The target is the divalent-cation tolerance protein CutA from Campylobacterota.

Target sequence: MKVSDYCTITTTTDNQENVELITQTLLQKELAACVQTSSIESSYRWRGKIITSKEIRLDIKTKVSLFDEVKEAIEALHTYDVPEILMIKIDAASHNYLHWIDDETVKPHYTETVTDALLQKL

Starting nanobody, numbered sequentially along the chain: EVQLVESGGGLVQPGGSLRLSCAASGVTFGPSIMGWFRQAPGKGREFVATHFSRDDGDRTNYADSVKGRFTISRDNAGNSVYLQMNSLRAEDTAVYYCLFLPFGSDEERRLGYYWGQGTQVTVSS

Predicted starting complex, target first:
């Protein structure tokens, strides 16, 4: 596989319980090989003021082909109305690391049936 | 097809108790997470509690705002999860939604994210 078939997906949340729920779901459903967390401060404009808040950033190591399934998992479980979900493709990596990502993730074969089930529950 | 039905909501005074139930149908149990989120009017949804059924021991998690007051439990034989809510406060007023996340190798379990229709809890004097 090419290095550009692999990515990091980022999302952020404001509570540790949401981190655990998202992390366990992605790993148990084999949608990610690894979820890494870091404590961050986010500054942004809200209602005409600049505010700063503490958040937790999740860095999700996976394949580009799994982005839609990872996005659906985050949207289903996240507490924000509009969560950050960004994909960053990998330009270079060690081959053994990429093979490990393949070994720990499911091959994509998603159909429109899964999308319908998610829409029904939302 | 998987369906979740929440029950047990209602009107209660501050300091009171309620027990929520969520019954799952259309699914065979296995490793899974069941739990509760809640949403008050005009706010985003909030994590409340989860029960993760595992081969090597079950795990529960609670939002800080409910620790010591709420207890999640699960009837694996009946595909049901319960939330015992004690010492209720006005800020607990919300619609409570049951969540079911099955895990396993088949597509239904791997891709399933199931939510109930919600049950209203109102804490008011």
């Amino acid at each position: 596989m090419k290095v550009s078939d692999y990515c990091t997906i980022t999302t952020t949340t404001d509570n540790q319980e949401n981190v655990e729920l998202i992390t366990q779901t992605l790993l148990q459903k084999e949608l990610a090989a690894c979820v890494q967390t870091s404590s961050i401060e986010s500054s942004y404009r809200w209602r005409g003021k600049i505010i700063t808040s503490k958040e937790i950033r999740l860095d999700i190591k996976t394949k580009v082909s799994l982005f839609d399934e990872v996005k659906e998992a985050i949207e289903a479980l996240h507490t924000y109305d509009v969560p950050e979900i960004l994909m960053i493709k990998i330009d270079a990596a060690s081959h053994n690391y990429l093979h490990w990502i393949d070994d720990e993730t499911v091959k994509p074969h998603y159909t429109e049936t899964v999308t319908d089930a998610l829409l029904q529950k939302l | 097809e998987v369906q979740l039905v929440e029950s047990g909501g209602g009107l209660v005074q501050p300091g009171g108790s309620l027990r929520l139930s969520c019954a799952a149908s259309g699914v065979t149990f296995g490793p899974s997470i069941m739990g509760w989120f809640r949403q008050a009017p005009g706010k985003g949804r909030e994590f409340v509690a989860t029960h993760f059924s595992r081969d090597d021991g079950d795990r529960t998690n609670y939002a800080d705002s409910v620790k010591g007051r709420f207890t999640i439990s699960r009837d694996n034989a009946g595909n049901s999860v319960y939330l015992q809510m004690n010492s209720l406060r006005a800020e607990d007023t919300a619609v409570y939604y049951c969540l079911f996340l099955p895990f396993g190798s088949d597509e239904e379990r791997r891709l399933g994210y199931y939510w109930g229709q919600g049950t209203q809890v109102t804490v008011s004097s």

All structures and binding outcomes here are computed predictions, not measurements.

## Variant 1

The first changes are T50R in CDR2 and L111V and Y114K in CDR3. T50 grazes target L21, L111 rests against target E69, and Y114 has no steady contact.

The result is a large predicted loss, with no reliable pose. A long, charged arginine may fit poorly beside hydrophobic L21, but any of the changes could be responsible.

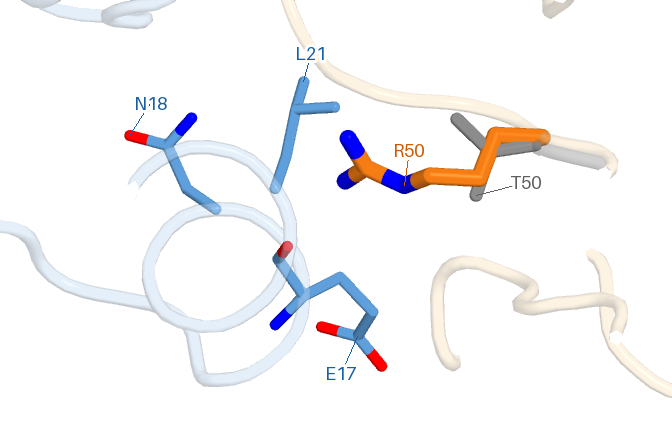
T50R, overlaid on the earlier pose near target E17, N18 and L21, with the old side chain gray, the new one orange and the target blue. Throughout, dashed lines are the polar contacts of just the one model drawn; only those that persist from model to model count as bonds in the text.

## Variant 2

R110T, L111A and Y113L all fall in CDR3. R110 forms a salt bridge with target E69, touches V106 and hydrogen-bonds to K29 through its backbone. L111 also meets E69, while Y113 lies against target T25, K29, A73 and A76.

Predicted binding falls sharply, and the complex cannot be placed with confidence. Shrinking three contacting side chains probably removes too much support.

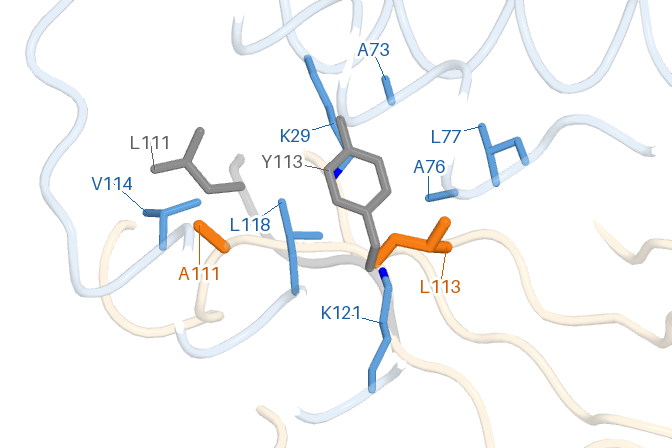
Y113L and L111A, overlaid on the earlier pose near target K29, A73, A76 and L77.

## Variant 3

This variant combines S53T in CDR2 with L101V and D106G in CDR3. Only L101 has steady contacts, with target T25 and L77.

It brings a predicted gain, and all three changes carry forward. V101 only brushes target T25, K29 and L77, T53 grazes Q28, and G106 stays clear. Binder F52 trades target Q28 for E20. These light contacts do not explain the gain.

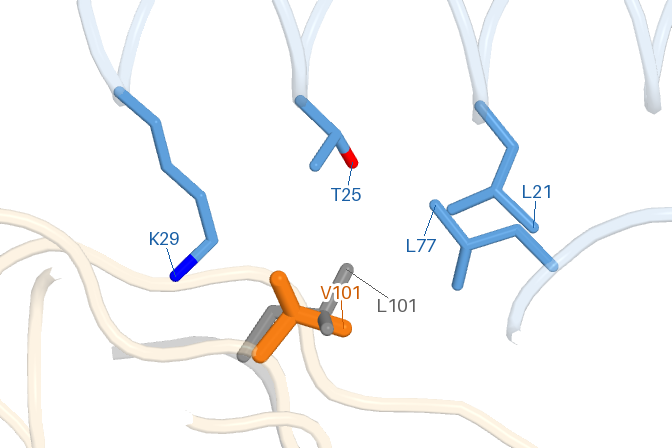
L101V among target L21, T25, K29 and L77.

## Variant 4

Next come F52H, T53E and R110Y. F52 packs against target E20 and Q24, T53 grazes Q28, and R110 holds E69 and K29.

A predicted loss follows, and the pose shifts. H52 meets target Q24 and Q28, E53 has no steady partner, and Y110 leans on target H109. The backbone bond to K29 from binder R109 goes, while L111 gains one. Tyrosine cannot replace the salt bridge to E69, which may contribute.

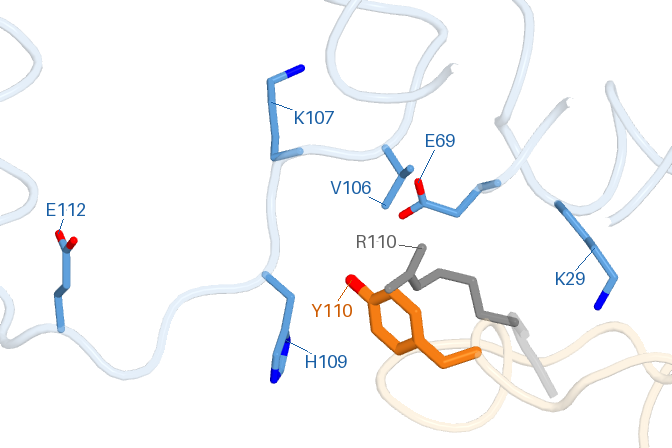
R110Y near target K29, E69, V106 and H109.

## Variant 5

Here R110Y accompanies T53H and G112E. T53 lightly touches target Q28, R110 pairs with E69, and the backbones of R110 and G112 bond to K29.

The predicted loss is large. H53 makes no steady contact, and Y110 keeps its backbone bond without the salt bridge. Binder positions 109 and 112 both lose their bonds to K29. Glycine may permit a backbone shape that glutamate resists.

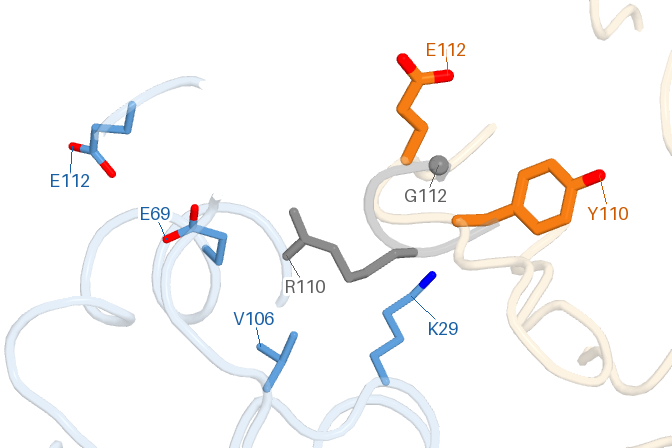
R110Y and G112E near target K29, E69 and V106.

## Variant 6

R110Y now joins I33S in CDR1 and V101Q. I33 sits against target L21, V101 brushes T25, K29 and L77, and R110 engages E69 and K29.

This too is a large predicted loss, leaving no dependable pose. Polar groups beside the target's leucines may weaken hydrophobic packing, on top of removing the arginine's charge.

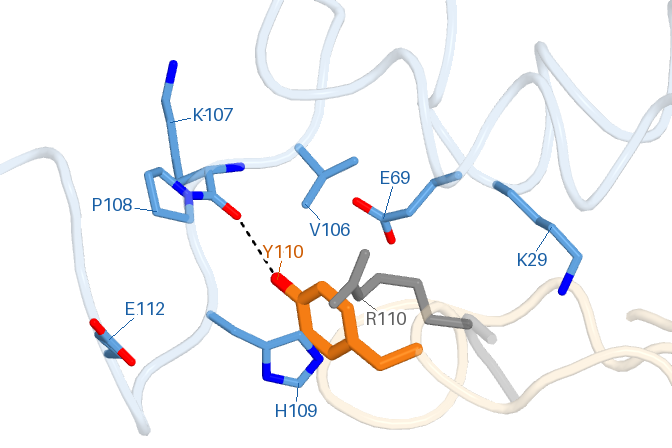
R110Y near target K29, E69, V106 and H109.

## Variant 7

L111Y and Y113V move an aromatic ring along CDR3. L111 touches target E69, while Y113 now spans target T25, K29, E72, A73, A76 and L77.

The pair gives a predicted loss. Y111 finds no steady partner, V113 reaches only A76 and L77, and binder R110 loses its backbone bond to K29. Valine seems too small to cover this patch between helices.

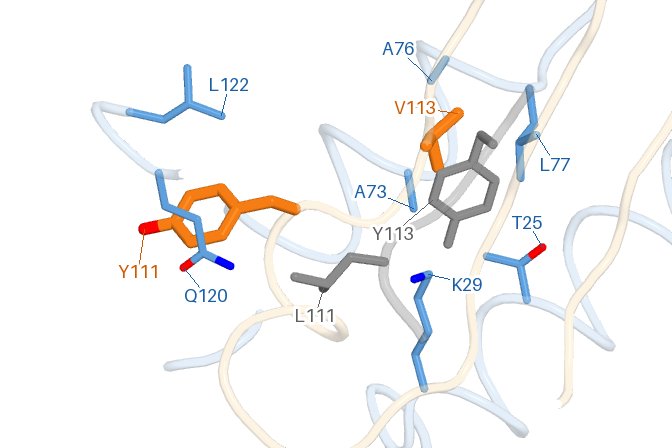
Y113V and L111Y, with target T25, K29, A73, A76 and L77.

## Variant 8

T50P adds a proline and P102S removes one. T50 grazes target L21, and the backbone of P102 bonds to target K29.

A large predicted loss results, although both contacts survive. Binder F37 leaves L21, F47 moves from target E17 to L21 and T79, and R110 loses its bond to K29. Moving prolines may disturb the backbone that positions these residues.

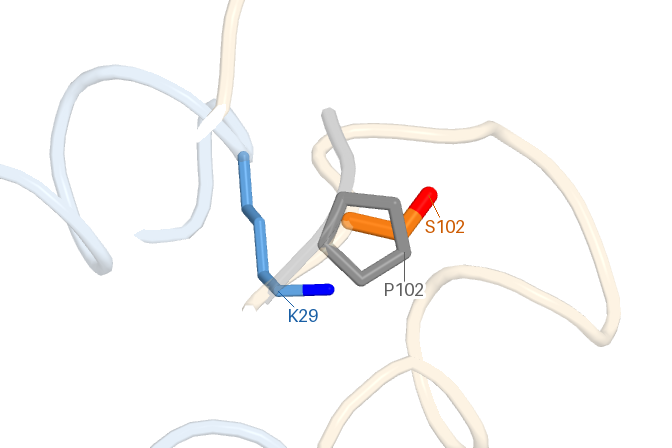
P102S beside target K29.

## Variant 9

The changes are I33T, R59S in CDR2 and L99K in CDR3. I33 and L99 both contact target L21, L99 also meets L77, and R59 forms a salt bridge with target E20.

Predicted binding drops steeply, with no trustworthy pose. Burying a lysine against two leucines is a plausible cost, though the changes cannot be separated.

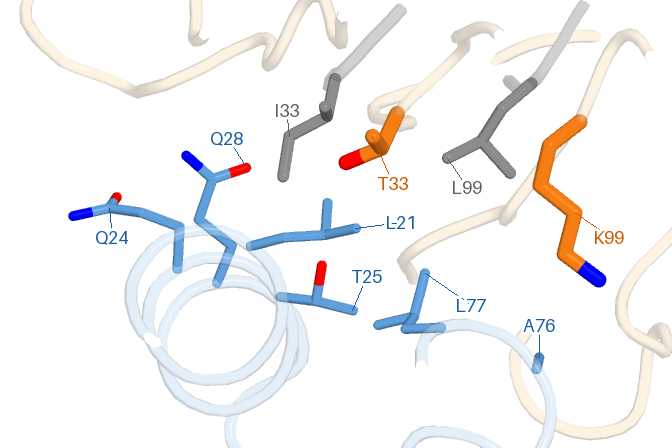
L99K and I33T near target L21, T25, A76 and L77.

## Variant 10

F103G, E108I and Y113L alter CDR3. F103 packs against target Q28 and K29, E108 has no steady contact, and Y113 covers the patch around target A73.

The outcome is a large predicted loss with a shifted pose. G103 only grazes Q28, I108 stays clear, and L113 retains just K29, A73 and L77. Binder I33 slides off target L21, and hydrogen bonds from R45 to target H78 and P102 to K29 disappear. Losing both rings probably lets the nanobody slip.

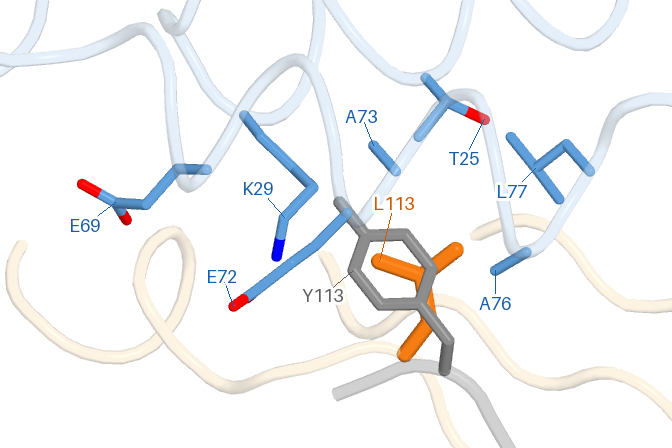
Y113L near target T25, K29, A73, A76 and L77.

## Variant 11

F103G is paired with G112N. F103 lies against target Q28 and K29, and G112 bonds to K29 through its backbone.

The prediction is again a large loss, and no convincing pose emerges. Both changes affect the loop around K29, perhaps removing its cover on one side and crowding it on the other.

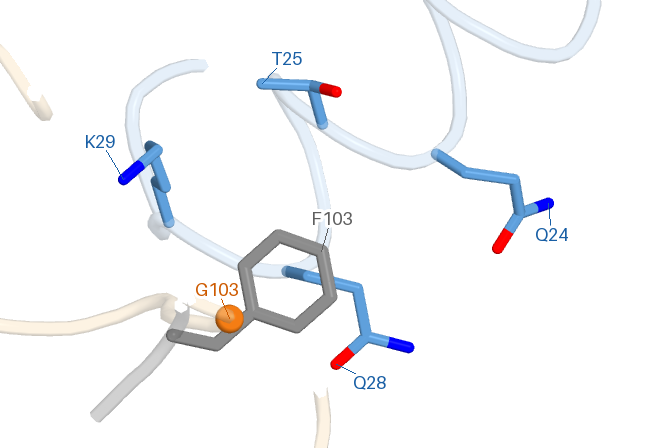
F103G, overlaid on the earlier pose near target Q24, T25, Q28 and K29.

## Variant 12

This variant makes I33L and P102G. I33 contacts target L21, and P102 makes a backbone bond to target K29.

Together they cause a large predicted loss and leave the pose uncertain. Glycine may loosen a loop that proline holds in shape. Leucine preserves hydrophobicity, but its different branching could also matter.

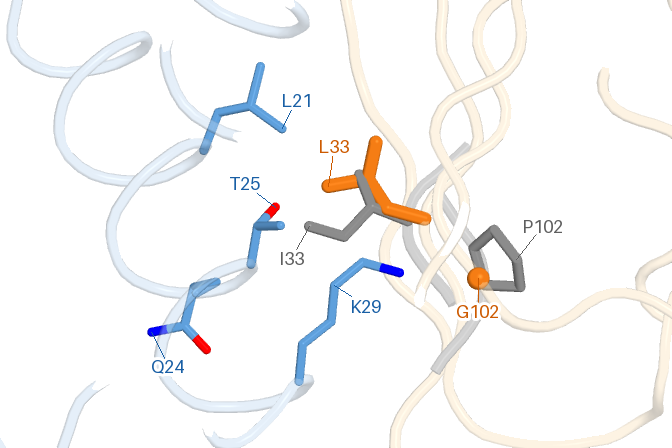
I33L and P102G, overlaid on the earlier pose near target L21, Q24, T25 and K29.

## Variant 13

F52Y, F103T and Y113F change three aromatic residues. F52 meets target E20 and Q24, F103 meets Q28 and K29, and Y113 spreads over the patch around A73.

This is a predicted loss despite new hydrogen bonds from Y52 to E20 and T103 to Q28. F113 keeps most of the tyrosine's contacts, but T103 leaves K29, binder I33 leaves target L21, and R59 loses its salt bridge. The new bonds apparently do not repay the lost packing.

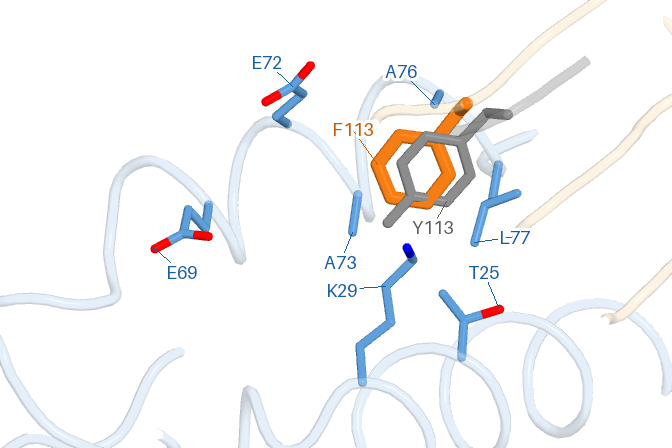
Y113F near target T25, K29, A73, A76 and L77.

## Variant 14

D58S and R59V in CDR2 accompany L111Y. D58 has no steady contact, R59 forms a salt bridge with target E20, and L111 rests on target E69.

A predicted gain makes this the best design so far, with all three changes kept. S58 and V59 have no steady contacts, so that salt bridge is dispensable here. Y111 packs against E69 and hydrogen-bonds to it, while binder R109 pairs with target E30. The tyrosine may help now because Y113 remains, unlike in variant 7, but its contribution is not isolated.

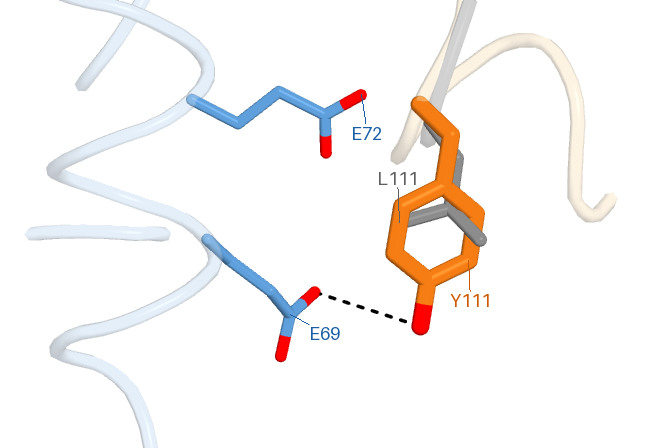
L111Y beside target E69 and E72.

## Variant 15

S105D and G106D add negative charge to CDR3, the latter restoring the starting residue. Neither position has steady target contact.

The result is a predicted gain, and both changes carry forward. Neither aspartate engages the target. Binder R110 recovers the backbone bond to target K29 lost in variant 14, while R109 loses its salt bridge with E30. An indirect effect on loop shape is possible.

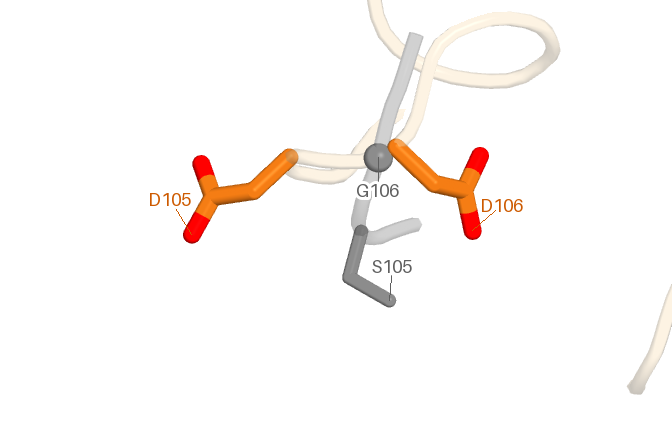
S105D and G106D, with no target residue close enough to draw.

## Variant 16

The changes are F103M, R109Q and Y111S. F103 lies against target T25, Q28 and K29, the R109 backbone bonds to K29, and Y111 packs against E69.

They produce a large predicted loss. M103 and Q109 preserve their contacts, but S111 merely grazes target E72. Binder G112 loses its bond to K29, and F37 leaves target T79. Serine may be too small to brace the loop.

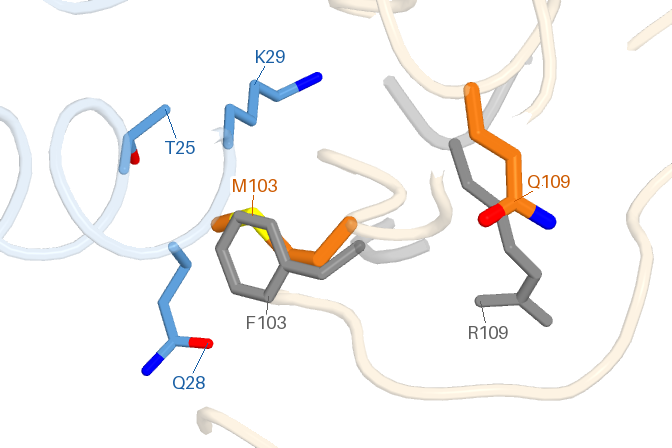
F103M and R109Q near target T25, Q28 and K29.

## Variant 17

I33P and L99I change two residues that contact target L21, with L99 also meeting L77.

Predicted binding suffers a large loss. P33 still contacts L21, but I99 only brushes target A76 and L77, and binder F52 leaves Q28. Isoleucine branches closer to the backbone and may not bridge the two leucines, while proline could strain CDR1.

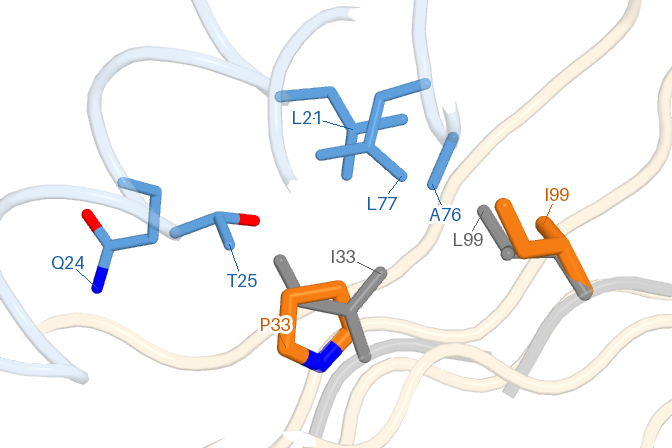
I33P and L99I near target L21, T25, A76 and L77.

## The resulting design

Variant 15 is the best overall, a large predicted gain over the start with a confidently modelled interface. It carries S53T, D58S, R59V, L101V, S105D and L111Y.

Final sequence: EVQLVESGGGLVQPGGSLRLSCAASGVTFGPSIMGWFRQAPGKGREFVATHFTRDDGSVTNYADSVKGRFTISRDNAGNSVYLQMNSLRAEDTAVYYCLFVPFGDDEERRYGYYWGQGTQVTVSS

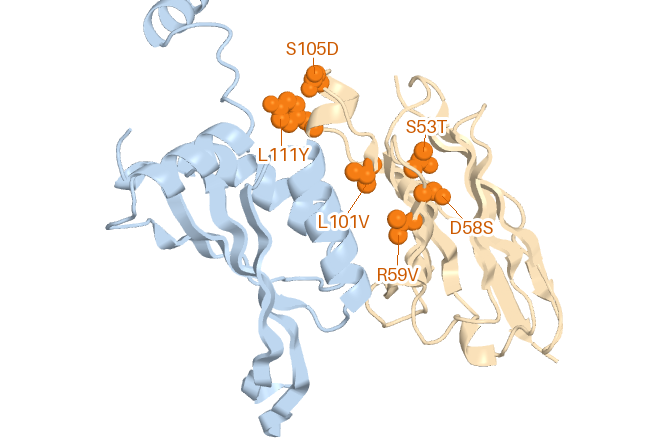
The final complex, with the target pale blue, the binder pale orange and changed side chains as orange spheres.

## What this target wants

The predictions favor hydrophobic cover for target L21 and L77, supplied by binder I33, F37 and L99. They also favor aromatic rings on the target's helices: F52 against Q24 and Q28, F103 against T25, Q28 and K29, Y111 against E69, and Y113 across T25, K29, A73, A76 and L77.

Target K29 is the main polar anchor, held by the backbones of binder P102, R109, R110 and G112. The predictions favor keeping proline at 102, glycine at 112 and arginine at 110, which ends up paired with target E30. Framework residues add hydrogen bonds, though none was varied: R45 to the target backbone at E75, A76 and H78, W115 to that of A76, and N61 to E20.

The predictions argue against polar or reshaped side chains at binder positions 33 and 99, smaller ones at 103, 111 and 113, and backbone disruption around target K29. Positions 53, 58, 59, 101, 105 and 106 leave some room for change. Because every variant combines changes, these preferences are inferred from patterns rather than established one residue at a time.